# Antibody Fv variants against a PAAR repeat-containing protein

The target was a PAAR repeat-containing protein from Burkholderiaceae.

Target sequence: MGAHIYEGDRTTARGTVADGINGTGYNGRRMGYIGAPVICPACGTTGTIGRNGERFEQMWYGKVPALEDDLCLCACNPKPRLLASQHEWTAE

Starting Fv, numbered sequentially along each chain: VH: QVQLQESGPGLVKPSETLSLTCTVSGFSMSGYSWHWVRQAPGKGLEWLGVILYKGMWRYNTPFTSRLTISVDTSKNQFSLKLSSVTAADTAVYYCARSMNRYLDHWGQGTLVTVSS VL: EIVLTQSPDFQSVTPKEKVTITCRASQSVRNNLHWYQQKPDQSPKLLIKHASTLASGIPSRFSGSGSGTDFTLTINSLEAEDAATYYCQQAGVHPGTFGQGTKLEIK

In silico complex, binder last:
């Protein structure tokens, strides 16, 4: 079970999640979602959050929540992974 | 014994902010999620939102612009503010606890009437 | 948003009878479906968790079944104190939602 990702959470390449789901919050930051932009300084591109492996998913507020270890689909090879800033709330 | 108790004004004027506090006694707030649910007179239950003790929150879609839920772990309390209220916000407001997404403990509820 | 539709809205029943209440979800909630009982002028009380597990202190005449989208609450040999409104609830998908309620009255 992976932890939920929030705006401002980093990647293994020092990227930053740049958007989130309205109706959610943590320290002023919204929950990240599949397709959300990720600013990646390592390759200089803005990527999007992509899935890493199979999991049970349902839409929350019209979006699929991002989880720790999901991918930053930027120009990097290999793709960076998302790092969760909290482990209190996880996918079930 | 776990107890949840709602408190706050029972009468709020239209356009003002409804403000309630839930006091938790008998255990720590850590490890649980803390919910607000309301029930308009003669109607069903309506989930408003949830907060965890570290401050992560989620609100029901119709309330995202008007609702604020906050937690004060030093007082073992969490609170509800609902701005710009109308008569449609008249309801019994319940606080409740969850560990595994079901609401296993509920407060007694407090009626809030929105009227001039 | 997941819509939970209960049936029936209202039922007048005789003591000792078997009562069945259904809850249908607009999309799968797996087993994240819970039942609550609310007696007049009281707070809701957890009755069944995770579709089929009785909450602590709930009499064995209550049972729950189902998974995915179709769920049933059963009361075997109804007693007078079971007059209440019953709600299903899902919280596996945000925003969490309740069914519209089923009111049982005793004849």
């Amino acid at each position: 079970m992976g932890a939920h990702i929030y705006e401002g959470d980093r990647t293994t390449a020092r990227g930053t999640v740049a958007d989130g789901i309205n109706g959610t919050g943590y320290n002023g930051r919204r929950m990240g979602y599949i397709g959300a932009p990720v600013i990646c300084p390592a390759c200089g591109t803005t990527g999007t959050i992509g899935r890493n492996g199979e999991r049970f998913e349902q839409m929350w507020y019209g979006k699929v929540p991002a989880l720790e270890d999901d991918l930053c689909l930027c120009a990097c090879n290999p793709k960076p992974r998302l790092l969760a800033s909290q482990h209190e709330w996880t996918a079930e | 014994q776990v107890q949840l108790q709602e408190s706050g004004p029972g009468l709020v004027k239209p356009s003002e902010t409804l403000s309630l506090t839930c006091t938790v006694s008998g255990f720590s707030m850590s490890g649980y999620s803390w919910h607000w649910v309301r029930q308009a007179p003669g109607k069903g239950l309506e989930w408003l939102g949830v907060i965890l003790y570290k401050g992560m929150w989620r609100y029901n879609t119709p309330f995202t612009s008007r609702l604020t839920i906050s937690v004060d772990t030093s007082k073992n309390q969490f609170s509800l503010k609902l701005s710009s209220v109308t008569a449609a916000d008249t309801a019994v407001y319940y606080c409740a606890r969850s560990m595994n997404r079901y609401l296993d403990h509920w407060g007694q509820g407090t009626l809030v009437t929105v009227s001039s | 948003e997941i819509v939970l539709t209960q049936s029936p809205d209202f039922q007048s029943v005789t003591p000792k009878e078997k009562v069945t209440i259904t809850c249908r979800a607009s999309q799968s909630v797996r087993n994240n479906l819970h039942w609550y009982q609310q007696k007049p002028d009281q707070s809701p009380k957890l009755l069944i968790k995770h579709a089929s597990t009785l909450a602590s202190g709930i009499p064995s005449r209550f049972s729950g079944s189902g998974s995915g989208t179709d769920f049933t609450l059963t009361i075997n040999s109804l007693e007078a104190e079971d007059a209440a409104t019953y709600y299903c609830q899902q919280a596996g998908v945000h925003p969490g939602t309740f069914g519209q309620g089923t009111k049982l009255e005793i004849k």

None of these antibodies was made or assayed, so all structures and binding effects are predictions.

## Trial 1

The replacements were heavy-chain tyrosine 59 to alanine and light-chain arginine 30 to isoleucine. Tyr59 had made backbone hydrogen bonds with target Gly23 and Tyr61, while Arg30 lay against target Phe56. The variant was predicted to bind worse than the starting design, which remained the current lead. No reliable pose emerged to show why.

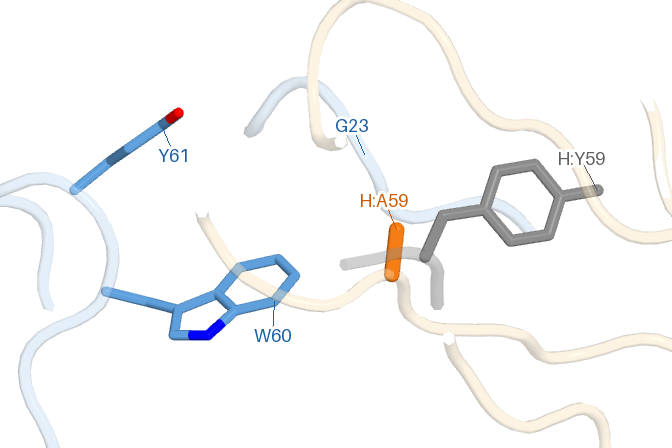
Heavy-chain tyrosine 59 (gray) to alanine (orange), with target Gly23, Trp60 and Tyr61 (blue). Dashes in these pictures mark polar contacts in a single prediction; only those that persist from model to model count as bonds in the text.

## Trial 2

This trial changed light-chain arginine 30 to serine and glycine 92 to asparagine. Arg30 had rested on target Phe56, and Gly92 had grazed target Gln58 and Trp60. Computed binding went down, and the complex was too uncertain to interpret.

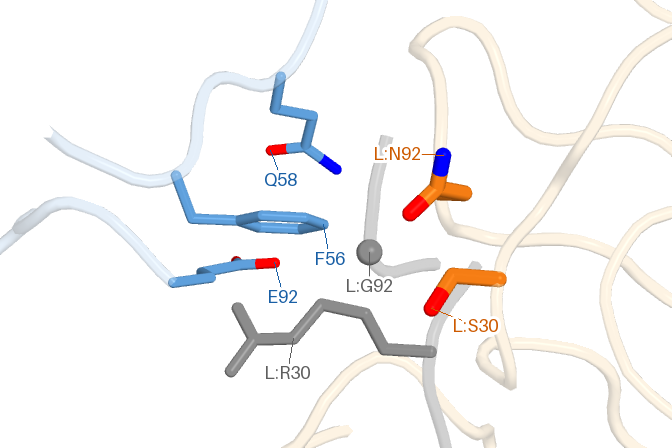
Light-chain arginine 30 to serine and glycine 92 to asparagine, near target Phe56, Gln58 and Glu92.

## Trial 3

Heavy-chain tyrosine 59 to arginine was paired with heavy-chain arginine 101 to leucine. Tyr59 had bonded to target Gly23 and Tyr61, and Arg101 had formed a salt bridge with target Glu92. The modelled interface deteriorated, leaving no dependable pose. Leucine cannot pair with a carboxylate, which may have contributed.

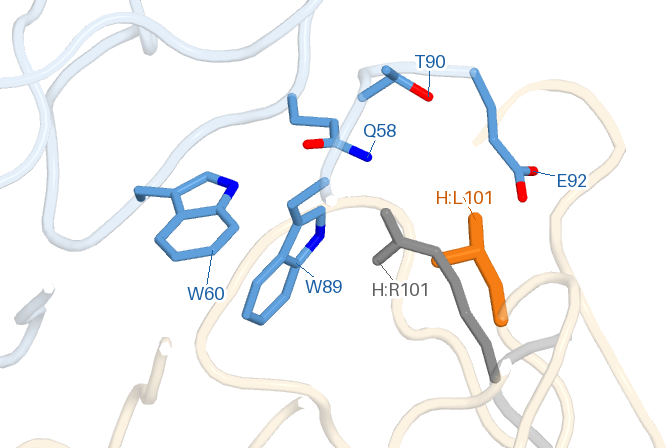
Heavy-chain arginine 101 to leucine, near target Trp89, Thr90 and Glu92.

## Trial 4

The only replacement was heavy-chain tyrosine 59 to asparagine, at the position bonded to target Gly23 and Tyr61. Predicted binding stayed about the same, and the current lead was kept. Both hydrogen bonds survived, probably because they use the antibody's backbone and need no aromatic ring.

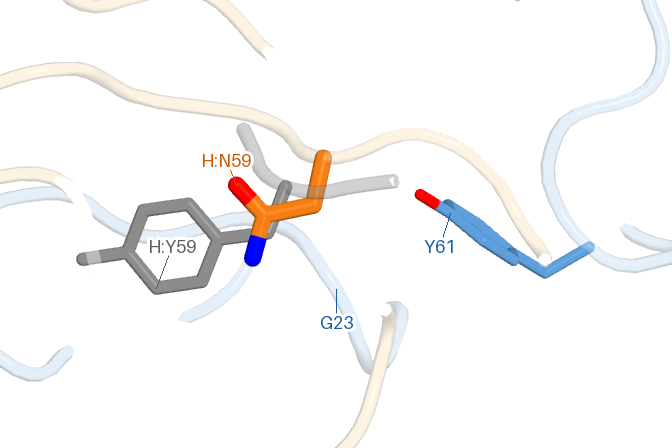
Heavy-chain tyrosine 59 to asparagine, beside target Gly23 and Tyr61.

## Trial 5

Heavy-chain methionine 56 to glutamate accompanied light-chain histidine 94 to leucine. Met56 had nestled among target Tyr6, Tyr26, Gln86, Glu88 and Trp89, and His94 against target Trp60 and Tyr61. Computed binding hardly moved, and neither replacement was kept.

Leu94 retained both aromatic partners. Glu56 touched only Tyr6, Tyr26 and Trp89, but its new hydrogen bond to Tyr6 may have offset the lost packing.

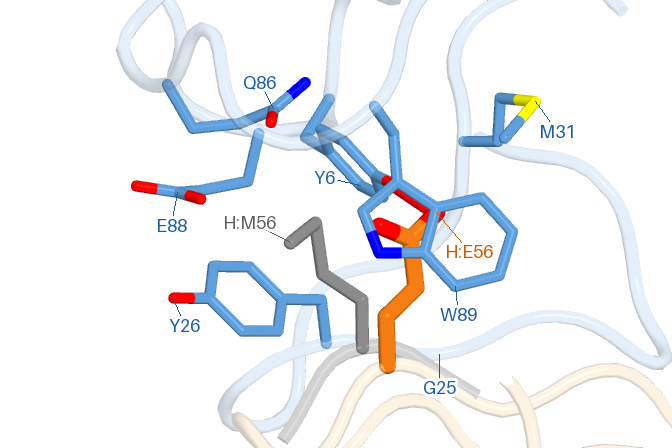
Heavy-chain methionine 56 to glutamate, among target Tyr6, Tyr26 and Trp89.

## Trial 6

This variant combined heavy-chain tyrosine 53 to asparagine with light-chain valine 93 to isoleucine. Tyr53 had contacted target Glu88, and Val93 target Gln58 and Met59. It was predicted to bind more weakly. Without a trustworthy pose, the cause remained unclear.

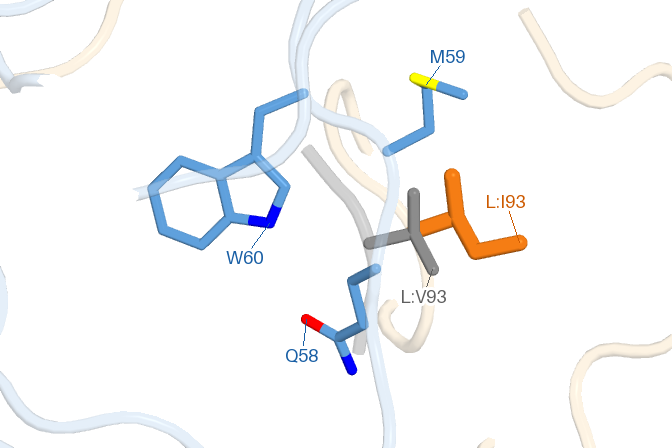
Light-chain valine 93 to isoleucine, beside target Gln58, Met59 and Trp60.

## Trial 7

The light-chain replacements were arginine 30 to aspartate and proline 95 to leucine. The old residues had leaned on target Phe56 and Tyr61, respectively. Computed binding went down, and the antibody could not be placed reliably. Either the charge reversal or an altered loop shape could have been responsible.

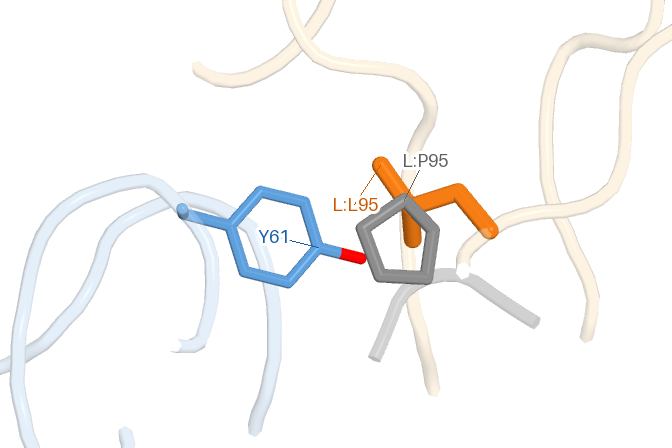
Light-chain proline 95 to leucine, beside target Tyr61.

## Trial 8

Heavy-chain leucine 52 to asparagine came with light-chain valine 93 to leucine. Leu52 had touched target Glu88 and Trp89, and Val93 target Gln58 and Met59. The variant was predicted to bind far better and became the current lead.

Asn52 kept only Trp89, and Leu93 only Gln58. New hydrogen bonds, however, joined heavy-chain Tyr53 to target Glu88, heavy-chain Arg101 to the target Thr90 backbone, and light-chain Glu1 to the target Gly62 backbone. A polar residue may suit the surroundings of Glu88, although neither replacement was tried alone.

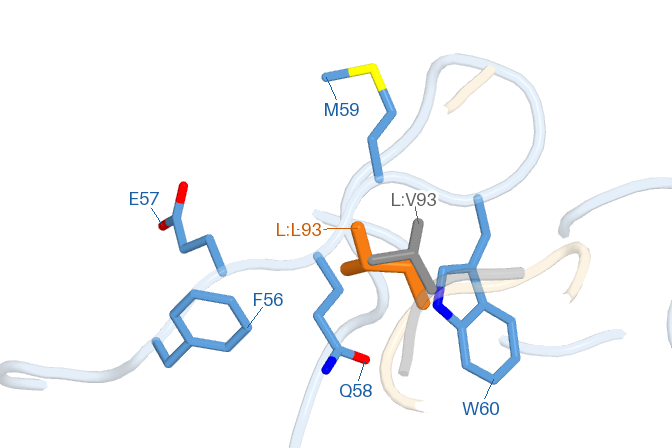
Light-chain valine 93 to leucine, near target Phe56, Gln58 and Met59.

## Trial 9

This trial changed heavy-chain lysine 54 to asparagine and arginine 101 to lysine. In the current lead, Lys54 formed a salt bridge with target Glu88, and Arg101 bonded to the target Thr90 backbone. The modelled interface deteriorated sharply.

Asn54 made a hydrogen bond to Glu88, while Lys101 merely brushed target Glu92. Losing both the charge pair and arginine's backbone contact plausibly explained the drop.

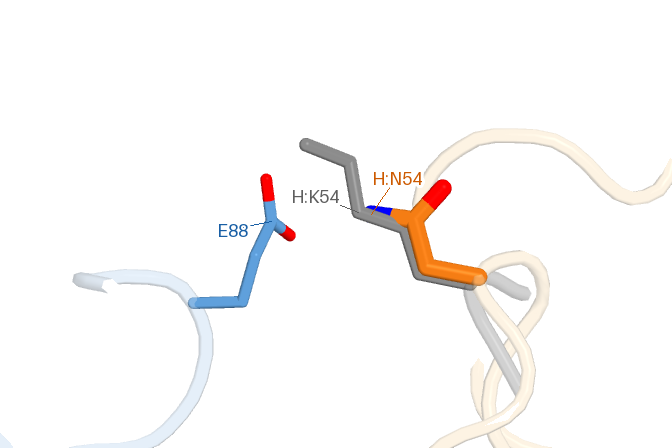
Heavy-chain lysine 54 to asparagine, beside target Glu88.

## Trial 10

The heavy-chain replacements were tryptophan 57 to leucine and tyrosine 59 to serine. Trp57 had covered target Gly23, Thr24 and Gly25, pairing backbones with Gly25, and Tyr59 had bonded to target Gly23 and Tyr61. The variant was predicted to bind far worse and gave no credible pose. Since position 59 had tolerated asparagine, losing tryptophan's flat ring seemed the likelier cause.

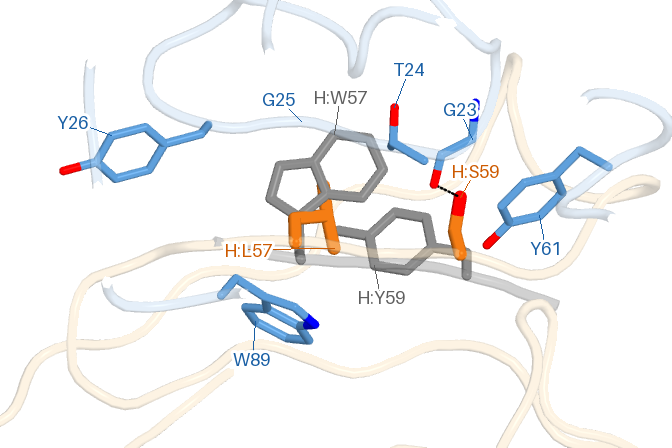
Heavy-chain tryptophan 57 to leucine and tyrosine 59 to serine, along target Gly23, Thr24, Gly25 and Tyr61.

## Trial 11

Heavy-chain arginine 58 to alanine was combined with light-chain asparagine 32 to tyrosine. Arg58 had pressed against target Thr24, Trp60 and Trp89, whereas Asn32 scarcely reached target Glu92. Computed binding went up, making this the current lead.

Ala58 made only glancing contacts, and Tyr32 met target Phe56. Light-chain Ala91 and His94 gained backbone hydrogen bonds to target Gln58 and Met59, respectively. The added ring, the room freed by removing arginine, or both may have helped.

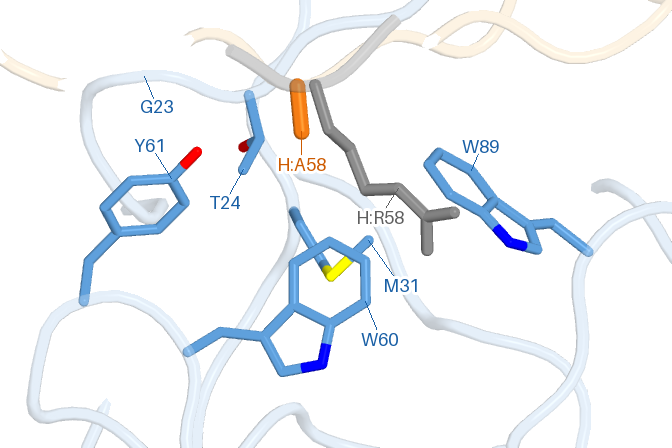
Heavy-chain arginine 58 to alanine, among target Thr24, Trp60 and Trp89.

## Trial 12

This trial changed heavy-chain valine 50 to isoleucine and arginine 101 to serine. In the current lead, Val50 touched target Trp89, and Arg101 lay against target Phe56 and Gln58. The variant was predicted to bind more weakly. Ile50 still reached Trp89, but Ser101 had no stable partner, suggesting that serine was too short.

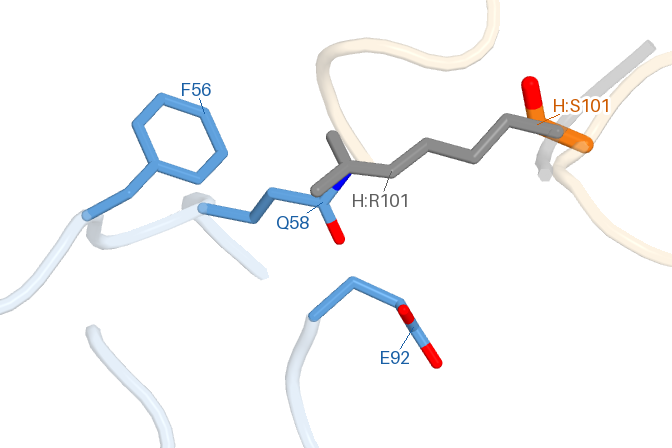
Heavy-chain arginine 101 to serine, near target Phe56, Gln58 and Glu92.

## Trial 13

Heavy-chain methionine 56 to tyrosine accompanied heavy-chain tryptophan 57 to glutamine. Met56 had occupied the pocket around target Tyr6, Tyr26 and Trp89, and Trp57 had covered target Gly23 to Gly25. Computed binding went down steeply. No reliable structure resulted, so crowding at 56 and lost ring packing at 57 remained conjectures.

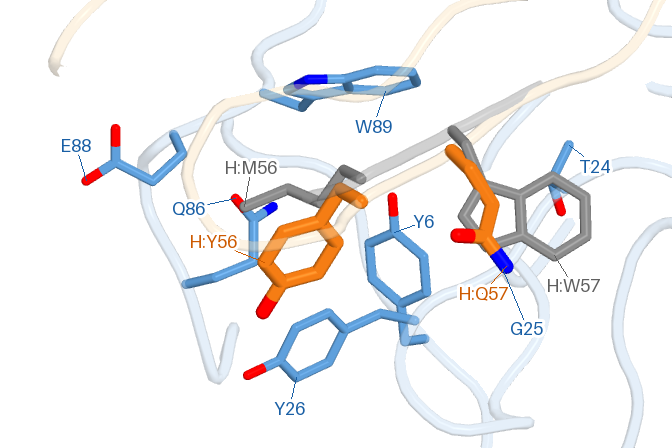
Heavy-chain methionine 56 to tyrosine and tryptophan 57 to glutamine, near target Tyr6, Gly25, Tyr26 and Trp89.

## Trial 14

The single replacement was heavy-chain methionine 56 to alanine. Met56 had contacted target Tyr6, Tyr26, Gln86, Glu88 and Trp89. The modelled interface deteriorated. Alanine reached only Tyr26 and Trp89, probably leaving the pocket underfilled.

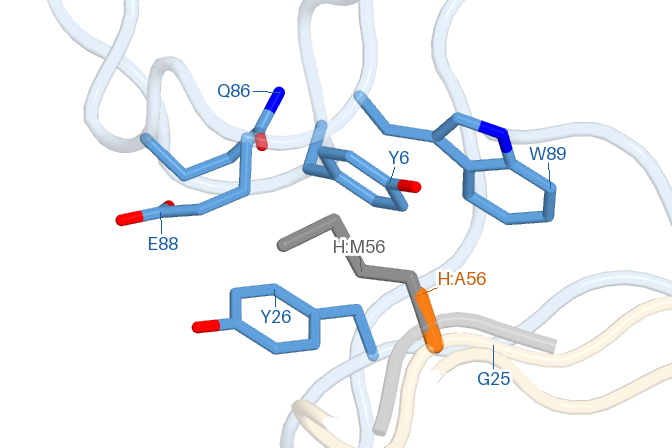
Heavy-chain methionine 56 to alanine, among target Tyr6, Tyr26, Gln86, Glu88 and Trp89.

## Trial 15

Heavy-chain tryptophan 57 to tyrosine was paired with light-chain leucine 93 to valine. Trp57 had spanned target Gly23 to Gly25, and Leu93 had touched target Met59. Predicted binding was essentially unchanged, and the current lead stayed.

Tyr57 kept Thr24 and Gly25, including the backbone bond, so another aromatic ring could apparently serve. Val93 only skimmed target Gln58 and Met59.

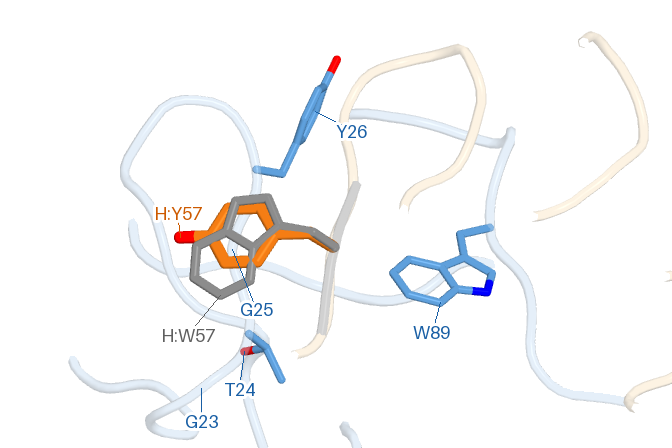
Heavy-chain tryptophan 57 to tyrosine, along target Gly23, Thr24 and Gly25.

## Trial 16

The heavy-chain replacements were methionine 56 to leucine and tryptophan 57 to tyrosine. Met56 had reached target Glu88 and its pocket neighbours, while Trp57 had covered target Gly23 to Gly25. The variant was predicted to bind far more weakly.

Leu56 lost Glu88, and Tyr57 made the same contacts as in trial 15. That comparison suggested that branched leucine fitted poorly, although the modest contact changes did not explain so large a drop.

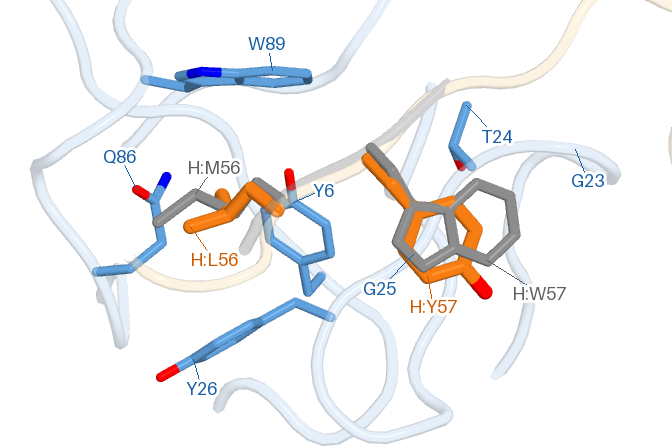
Heavy-chain methionine 56 to leucine and tryptophan 57 to tyrosine, near target Tyr6, Gly25, Tyr26 and Trp89.

## Trial 17

This trial changed light-chain proline 95 to serine. Pro95 had rested on target Tyr61. The modelled interface improved greatly, and the variant became the current lead.

The pose shifted, with Ser95 and heavy-chain Ala58 settling against target Trp60 and heavy-chain Asn52 regaining target Trp89. Some contacts disappeared, including light-chain Tyr32 against target Phe56. Removing proline's backbone constraint may have let the loop fit more closely.

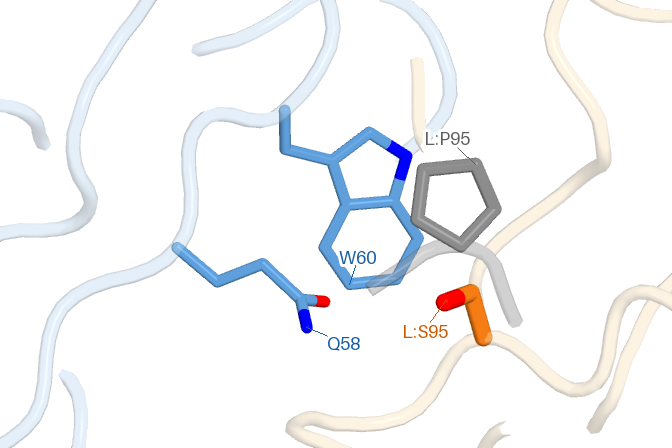
Light-chain proline 95 to serine, near target Gln58 and Trp60, with the old antibody laid onto the new pose.

## Final design and target preferences

The trial 17 variant ranked best overall and was predicted to bind far more tightly than the start. It carried heavy-chain Asn52 and Ala58 with light-chain Tyr32, Leu93 and Ser95.

Final Fv: VH: QVQLQESGPGLVKPSETLSLTCTVSGFSMSGYSWHWVRQAPGKGLEWLGVINYKGMWAYNTPFTSRLTISVDTSKNQFSLKLSSVTAADTAVYYCARSMNRYLDHWGQGTLVTVSS VL: EIVLTQSPDFQSVTPKEKVTITCRASQSVRNYLHWYQQKPDQSPKLLIKHASTLASGIPSRFSGSGSGTDFTLTINSLEAEDAATYYCQQAGLHSGTFGQGTKLEIK

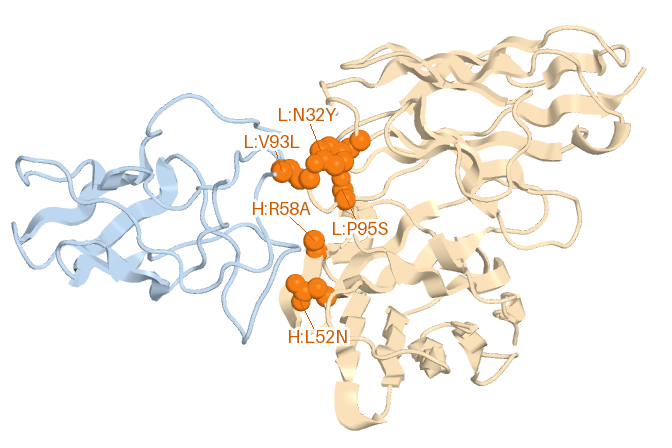
The final complex, with the target pale blue, the antibody pale orange and side chains differing from the start as orange spheres.

On the heavy-chain side, the predictions favored a long, unbranched residue at 56 against target Tyr26 and Trp89, and an aromatic ring at 57 over target Thr24 and Gly25. Position 59 bonded through its backbone and accepted tyrosine or asparagine. The best model held target Glu88 with Tyr53 and Lys54, and the target Thr90 backbone with Arg101. Polar Asn52 and small Ala58 were favored only as parts of pairs.

On the light-chain side, the predictions most clearly favored serine over proline at 95, where it joined Leu93 and His94 around target Trp60. Arg30 lay on target Phe56 and formed a salt bridge with target Glu92.

The predictions argued against shortening heavy-chain Met56 to alanine. With less certainty, because the replacements came in pairs, they also disfavored branched or aromatic residues there, a non-aromatic heavy-chain residue 57, and replacing heavy-chain Lys54, heavy-chain Arg101 or light-chain Arg30.